# Fitting a minibinder to a Bacillaceae FeS assembly protein

The binder covers a surface formed by the target's N-terminal helix, a nearby strand and loops bearing cysteines. The target is an FeS assembly protein from Bacillaceae, and the 93-residue minibinder meets it mainly through helices 4 and 5.

Target sequence: MYNSIIVDYFSKPRHSGDMIDANRELKIGNSVCGDTIFMKIKVMDGKVVDAKYKAYGCATSLATADIFADYIIGKSIAEIGQLLTHEIDRMLGDLEPPQMHCLNILHDLFEQILSEA

Starting binder: RSLLEQLKELFRKIAEARPGELERFRRRFKELIMEIMRENGEELEERLAERVASFVLMQSPEFLRAFVRQAEGDSWNAEDLARSAIRTYRAME

Predicted complex (target, then binder):
């Protein structure tokens, strides 16, 4: 059973698509699990002004990408960096055990957006 | 009609299915994802394909239509859509 948060974001994606003028890119994917997220982000003056993604995978992975994009838009990188681990762990709702890999995906997305080159 | 369009249409039909249509759609879904995966170099086990089809038939209309919307929004090919259904089922095992 998928929880209502996953169903909502999978059924009504808010940020799927492409972005030509992105200045940051995040990528989730490995040869083992096959779930893939390509996220393009525009950051201006330390603030996320837009985010778009394309994703391939299960319903939970698709919802995870959309939930993350929805969360970061309008926030500064500094604000995002203050989010606590247990707060991140709640963003996807109550997950079933086979769905738990999406918490790893979500944490990886947070790690990547907080990284600076 | 492409395999992608056949699978998208089947999701839509299952979302609107009447009880008397369910077994026909289950069989067609199983056959279609096995064909798609075979075309992409993978022999999907028939019992797995049966379980995925049964899982899909039990989902709400809104959830089923979401697979089609995601495929269109992300420009999925037939393999992408079939794998999405398979992986979504496996995340419920």
């Amino acid at each position: 059973m998928y929880n209502s948060i996953i169903v909502d974001y999978f059924s009504k994606p808010r940020h799927s698509g492409d972005m030509i003028d992105a200045n940051r890119e995040l990528k989730i994917g490995n040869s083992v699990c096959g779930d893939t997220i390509f996220m393009k982000i525009k950051v201006m003056d330390g603030k996320v002004v837009d985010a778009k993604y394309k994703a391939y995978g299960c319903a939970t992975s698709l919802a995870t990408a959309d939930i993350f994009a929805d969360y970061i838009i309008g926030k500064s990188i500094a604000e995002i960096g203050q989010l606590l681990t247990h707060e991140i762990d709640r963003m996807l709702g109550d997950l079933e055990p086979p769905q738990m890999h999406c918490l790893n995906i979500l944490h990886d997305l947070f790690e990547q957006i907080l990284s600076e080159a | 009609r492409s395999l992608l369009e056949q699978l998208k249409e089947l999701f839509r039909k299952i979302a609107e299915a009447r009880p008397g249509e369910l077994e026909r759609f289950r069989r067609r879904f199983k056959e279609l994802i096995m064909e798609i995966m075979r075309e992409n170099g993978e022999e999907l086990e028939e019992r797995l394909a049966e379980r995925v089809a049964s899982f899909v038939l039990m989902q709400s209309p809104e959830f089923l239509r979401a697979f089609v919307r995601q495929a269109e929004g992300d420009s999925w090919n037939a393999e992408d859509l079939a794998r999405s259904a398979i992986r979504t089922y496996r995340a419920m095992e």

Every structure and outcome here is a computed prediction, not a laboratory measurement. Each mutant carries replacements in the incumbent, the best binder so far.

## Mutant 1

Is changing Ser75 to Asp and Ser84 to Ala neutral for binding?

No, it is predicted to be highly detrimental. Loop residue Ser75 has no steady target contact, whereas Ser84, on helix 5, hydrogen-bonds to the backbone of target Gly57. The mutant has no reliable placement. Losing that hydroxyl is a plausible cause, though neither replacement is tested alone.

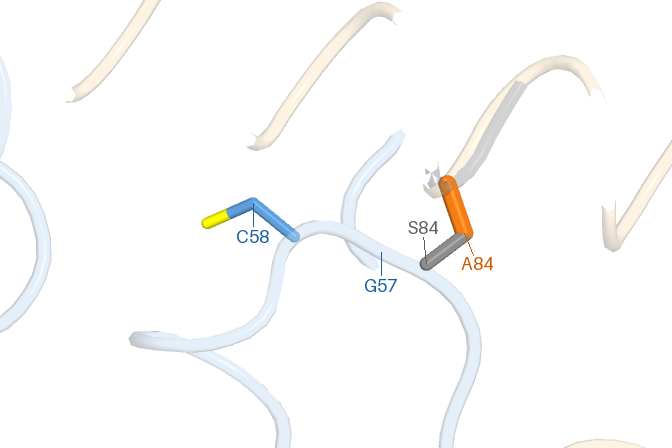
Ser84 (gray) to Ala (orange), overlaid on the incumbent's pose beside target Gly57 and Cys58 (blue). In every panel, a dashed line is a polar contact in that particular model; the discussion ignores those that don't recur across predictions.

## Mutant 2

Could Ala66 to Gly with Thr88 to Ser boost affinity?

Yes, predicted binding improves, and this becomes the incumbent. On helix 4, Gly66 only grazes target Phe10 and Ser11, where alanine packed. On helix 5, Ser88 keeps threonine's hydrogen bonds to target Tyr2 and Ala59. Smaller residues may let the helices settle better, since binder Glu62 gains a hydrogen bond to target Ser11 and binder Gln70 reaches target Pro13.

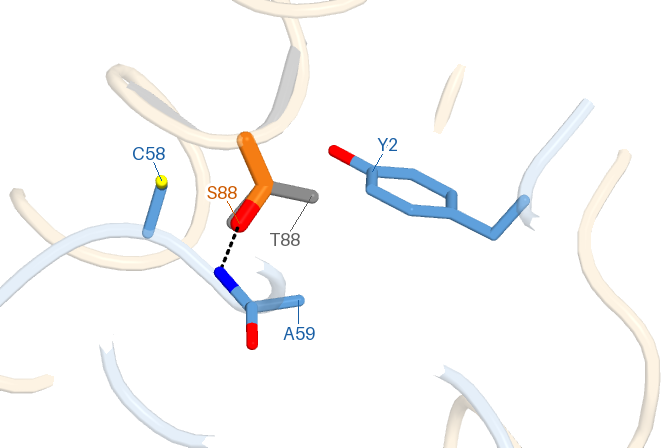
Thr88 to Ser, with target Tyr2, Cys58 and Ala59.

## Mutant 3

Do Glu62 to Tyr and Phe63 to Trp disrupt association with the target?

Yes, modelled association is severely disrupted. In the incumbent's helix 4, Glu62 hydrogen-bonds to target Ser11, and Phe63 nestles among target Tyr2, Val7, Phe10 and Ala59. The larger rings may not fit, but without a dependable complex the cause stays uncertain.

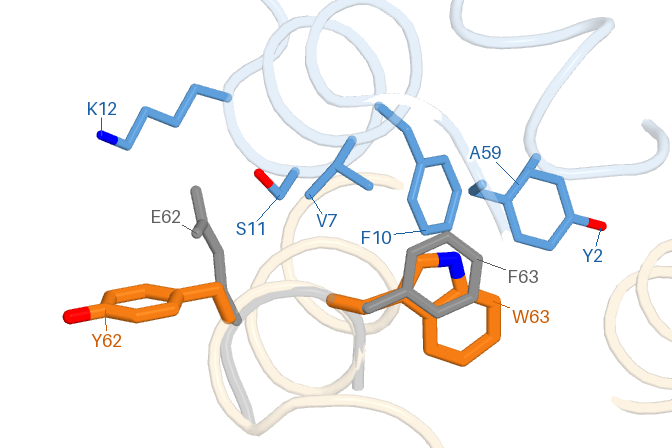
Glu62 to Tyr and Phe63 to Trp, overlaid on the incumbent's pose near target Tyr2, Val7, Phe10 and Ser11.

## Mutant 4

What is the effect of Gly66 to Leu with Ser88 to Val?

Strongly negative in the prediction, which finds no convincing arrangement. Leucine adds bulk beside target Phe10 and Ser11, while valine lacks the hydroxyl that bonds to the backbone of target Ala59. Either could be responsible.

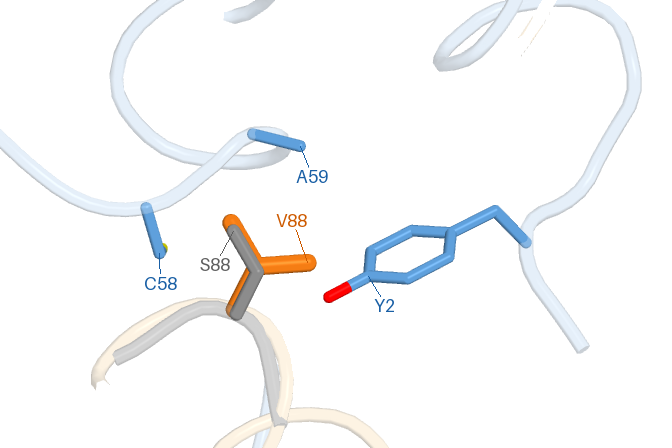
Ser88 to Val, overlaid on the incumbent's pose by target Tyr2, Cys58 and Ala59.

## Mutant 5

Are Phe67 to Tyr and Arg69 to Thr neutral together?

No, they are predicted to be detrimental. Tyr67 still rests on target Phe10, but Thr69 trades arginine's hydrogen bond to the backbone of target Ser11 for packing against target Pro13. Binder Phe63 also loses target Val7. New hydrogen bonds to target Ser16 apparently do not compensate.

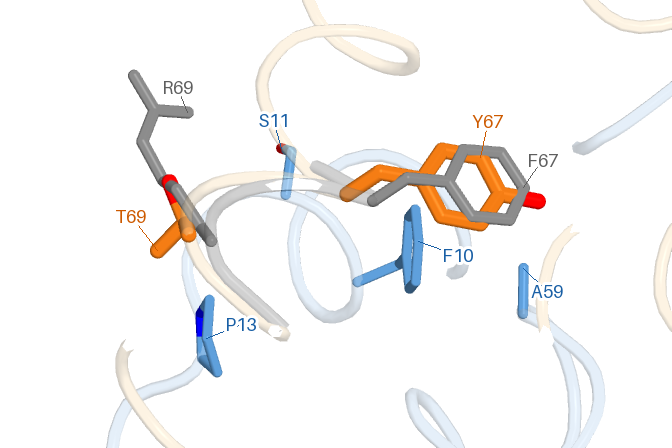
Phe67 to Tyr and Arg69 to Thr, with target Phe10, Ser11 and Pro13.

## Mutant 6

Could Gly66 to Leu with Arg87 to Asp strengthen binding?

No, predicted binding falls sharply, leaving no trustworthy pose. Arg87, on helix 5, lies against target Gly34 and Cys58 and forms a salt bridge with target Asp35. Aspartate would bring like charges together, although crowding by Leu66 could also explain the result.

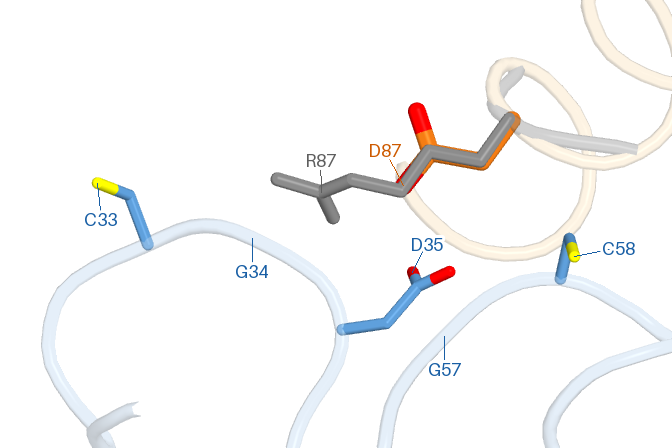
Arg87 to Asp, overlaid on the incumbent's pose near target Gly34, Asp35 and Cys58.

## Mutant 7

Do Phe63 to Val and Met92 to Ser disrupt association?

No, modelled association is essentially unaffected, so the incumbent stays. Val63 retains target Tyr2, Val7 and Phe10 but misses Ala59. Ser92, near the binder's end, gives up packing against target Met1 and Tyr2. Neither large side chain appears essential.

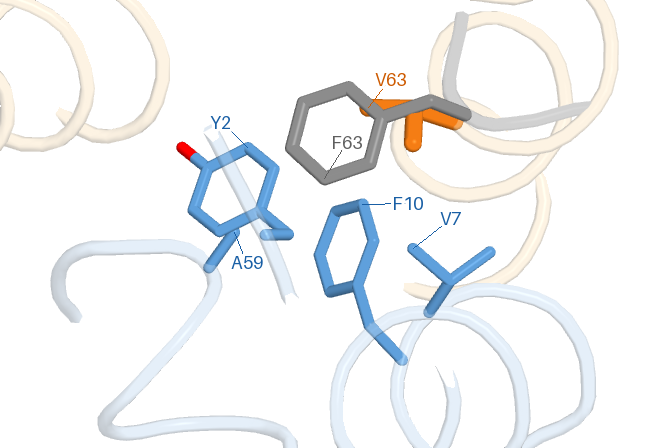
Phe63 to Val, with target Tyr2, Val7, Phe10 and Ala59.

## Mutant 8

What is the predicted effect of Arg87 to Phe?

Negative. The ring packs against target Cys33, Gly34 and Cys58 but cannot form the salt bridge to target Asp35. Since packing survives, this lone replacement suggests that arginine's charge matters beside the acidic loop.

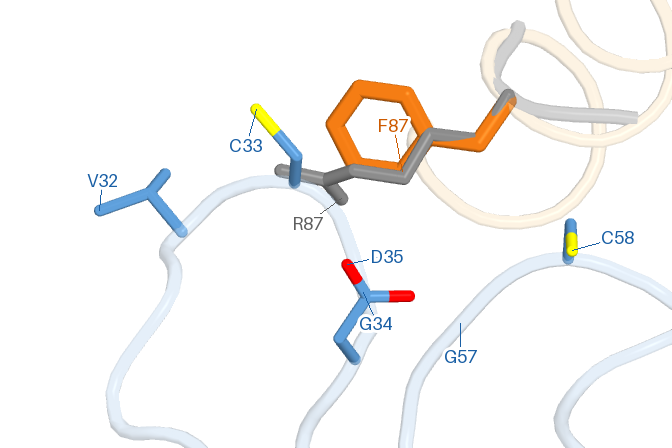
Arg87 to Phe, with target Cys33, Gly34, Asp35 and Cys58.

## Mutant 9

Is Asp74 to Asn a neutral change for binding?

No, it is predicted to be highly beneficial and gives the new incumbent. At the end of helix 4, Asp74 only packed against target Lys54 in the outgoing incumbent. Asn74 also touches target Ala55 and hydrogen-bonds to its backbone, while binder Gly73 gains a backbone bond to target Gly17. An uncharged amide, able to donate as well as accept hydrogen bonds, probably suits this strand better.

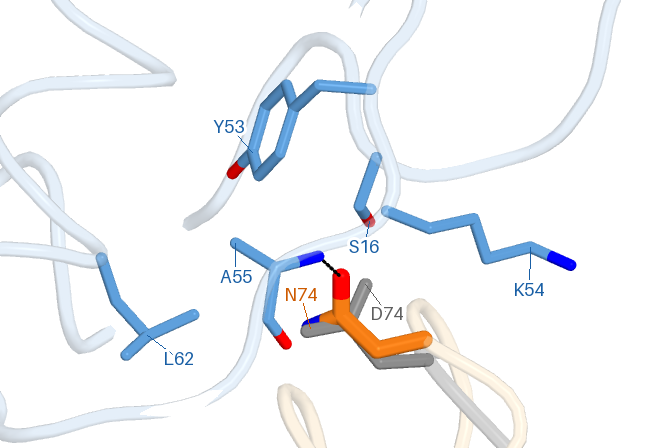
Asp74 to Asn, with target Lys54 and Ala55.

## Mutant 10

Could Phe55 to Tyr with Met92 to Val raise affinity?

No, predicted binding stays about level, and neither is kept. On helix 3, Tyr55 only brushes target Tyr2, where phenylalanine packed. Val92 sits more firmly against target Met1 and Tyr2 than methionine does in this incumbent, so the changes may offset each other.

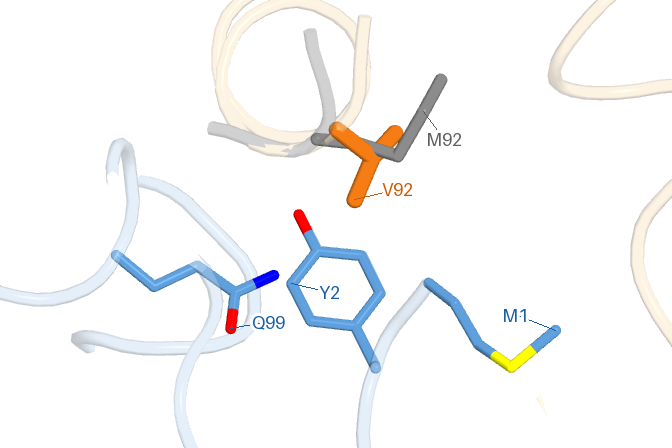
Met92 to Val, with target Met1, Tyr2 and Gln99.

## Mutant 11

Does Gly66 to His disrupt association?

Yes, it is predicted to do so severely. Histidine packs against target Phe10, but binder Glu62, Gln70 and Gly73 lose interactions with target Ser11, Pro13 and Gly17, respectively. Bulk here probably props helix 4 away from the surface, consistent with both mutants carrying Leu66.

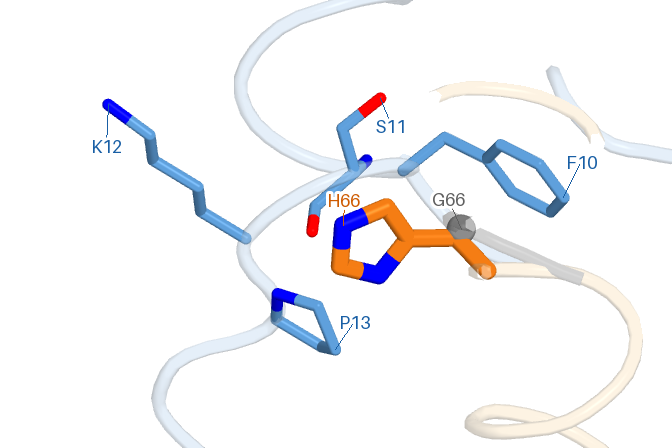
Gly66 to His, with target Phe10, Ser11 and Pro13.

## Mutant 12

What effect does Phe67 to Gln have on binding?

A strongly negative one is predicted. Phe67 lies against target Phe10, and with glutamine the binder finds no reliable position. A flexible polar amide is probably a poor substitute for a ring covering this hydrophobic spot, a contact that tyrosine preserves in mutant 5.

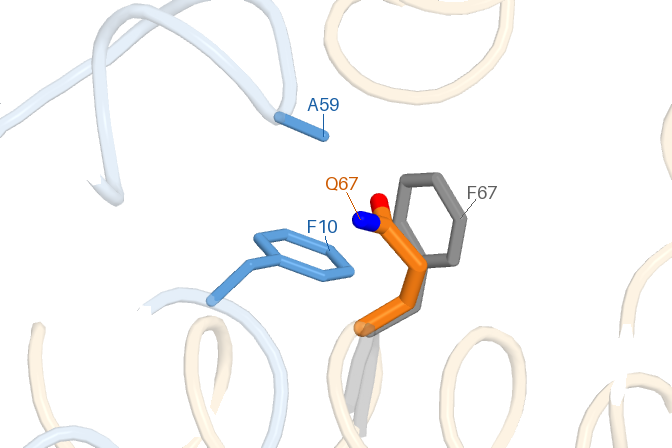
Phe67 to Gln, overlaid on the incumbent's pose beside target Phe10 and Ala59.

## Mutant 13

Is the pairing of Glu62 to Asn and Gln70 to Met neutral?

Yes, it is computed to be roughly neutral, and the incumbent stays. Asn62 nearly loses touch with target Ser11. Met70 drops glutamine's hydrogen bond to the backbone of target Phe10 but still covers target Phe10, Pro13 and Leu62, suggesting that packing may suffice here.

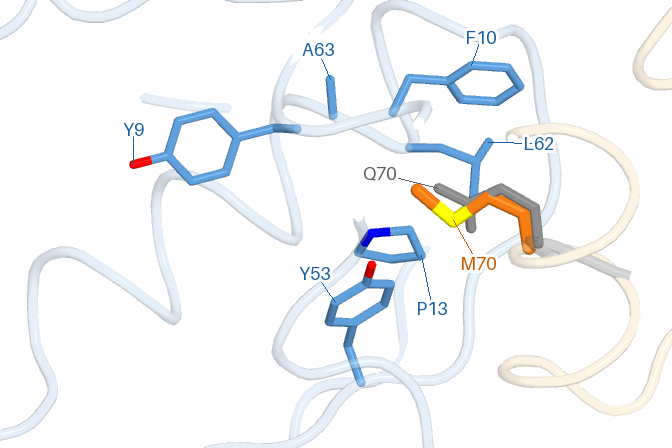
Gln70 to Met, with target Phe10, Pro13 and Leu62.

## Mutant 14

Could Phe63 to Val with Gly73 to Leu boost binding?

Yes, predicted binding improves, and both enter the incumbent. Val63 keeps target Tyr2 and Val7 but loses Phe10 and Ala59. Leu73 packs against target Pro13 and Ser16, and its backbone bonds to target Lys54 instead of Gly17. Valine's presence in neutral mutant 7 hints that leucine supplies the gain, but no mutant isolates it.

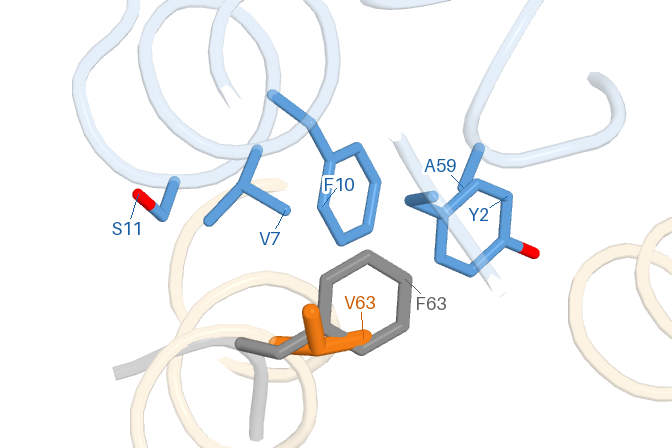
Phe63 to Val, with target Tyr2, Val7, Phe10 and Ala59.

## Mutant 15

Do Leu73 to Ala and Met92 to Leu disrupt association?

No, modelled association is about the same, and neither is kept. Ala73 loses target Pro13 and Ser16 but retains the backbone bond to target Lys54, while binder Arg69 takes up contact with that proline. Leu92 holds target Tyr2 and Gln99 without Met1. The backbone interaction at binder position 73 may therefore matter more than side-chain size.

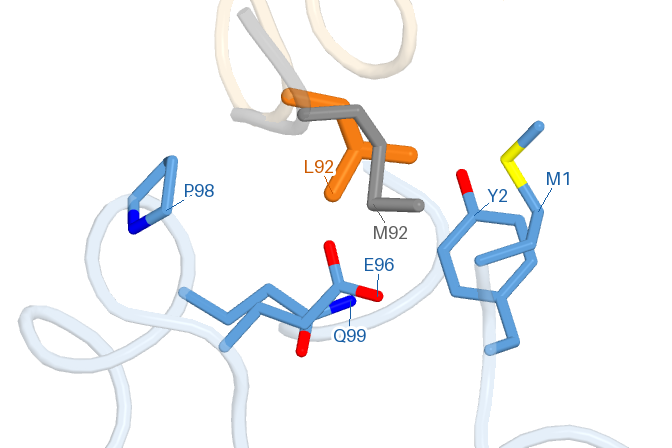
Met92 to Leu, with target Met1, Tyr2 and Gln99.

## Mutant 16

What is the predicted effect of Ala91 to Thr with Met92 to Phe?

Neutral, so the incumbent stands. Thr91 packs against target Cys58, which alanine only skims, and Phe92 matches methionine's contacts with target Met1, Tyr2 and Gln99. Binder Arg87 loses a hydrogen bond to the backbone of target Cys33, perhaps cancelling any gain.

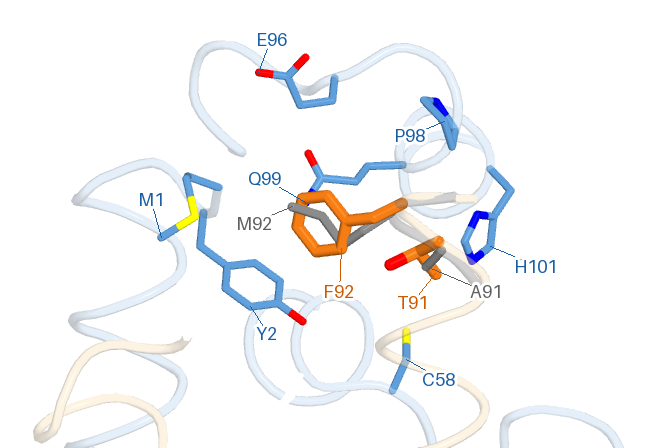
Ala91 to Thr and Met92 to Phe, with target Met1, Tyr2, Cys58 and Gln99.

## What this target wants from a binder

The best design overall is mutant 14: RSLLEQLKELFRKIAEARPGELERFRRRFKELIMEIMRENGEELEERLAERVASFVLMQSPEVLRGFVRQAELNSWNAEDLARSAIRSYRAME

It carries Phe63 to Val, Ala66 to Gly, Gly73 to Leu, Asp74 to Asn and Thr88 to Ser. Its interface is confidently modelled, and its predicted binding is far better than the starting binder's.

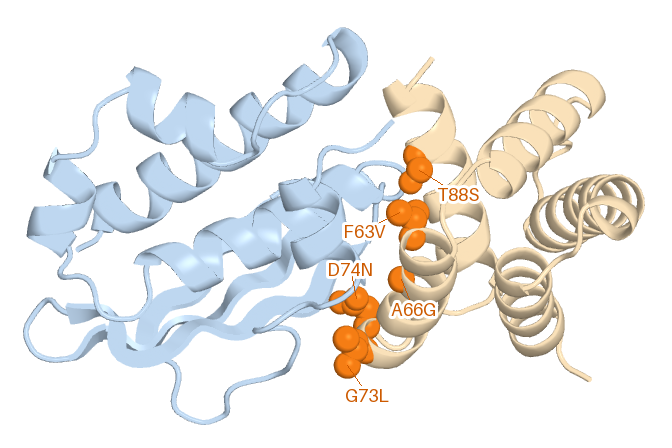
The final complex, with the target pale blue, the binder pale orange and side chains that differ from the start as orange spheres.

On binder helix 4, the predictions favor a tiny residue at 66 and phenylalanine at 67, both facing target Phe10, and asparagine at 74 against the backbone of target Ala55. On helix 5, they favor arginine at 87 opposite target Asp35. Single replacements support each of these preferences.

Paired replacements suggest, less firmly, serines at binder positions 84 and 88 for the backbone of target Gly57 and Ala59, leucine or alanine at 73, and valine or phenylalanine at 63. Binder position 70 accepts glutamine or methionine, and 92 tolerates varied side chains. Binder Trp76 and Asp80 cover target Tyr56 but are untested.

The predictions argue against bulk at binder position 66, a polar amide at 67 and loss of the positive charge at 87. More tentatively, they disfavor removing the hydroxyls at 84 and 88 or enlarging 62 and 63 together.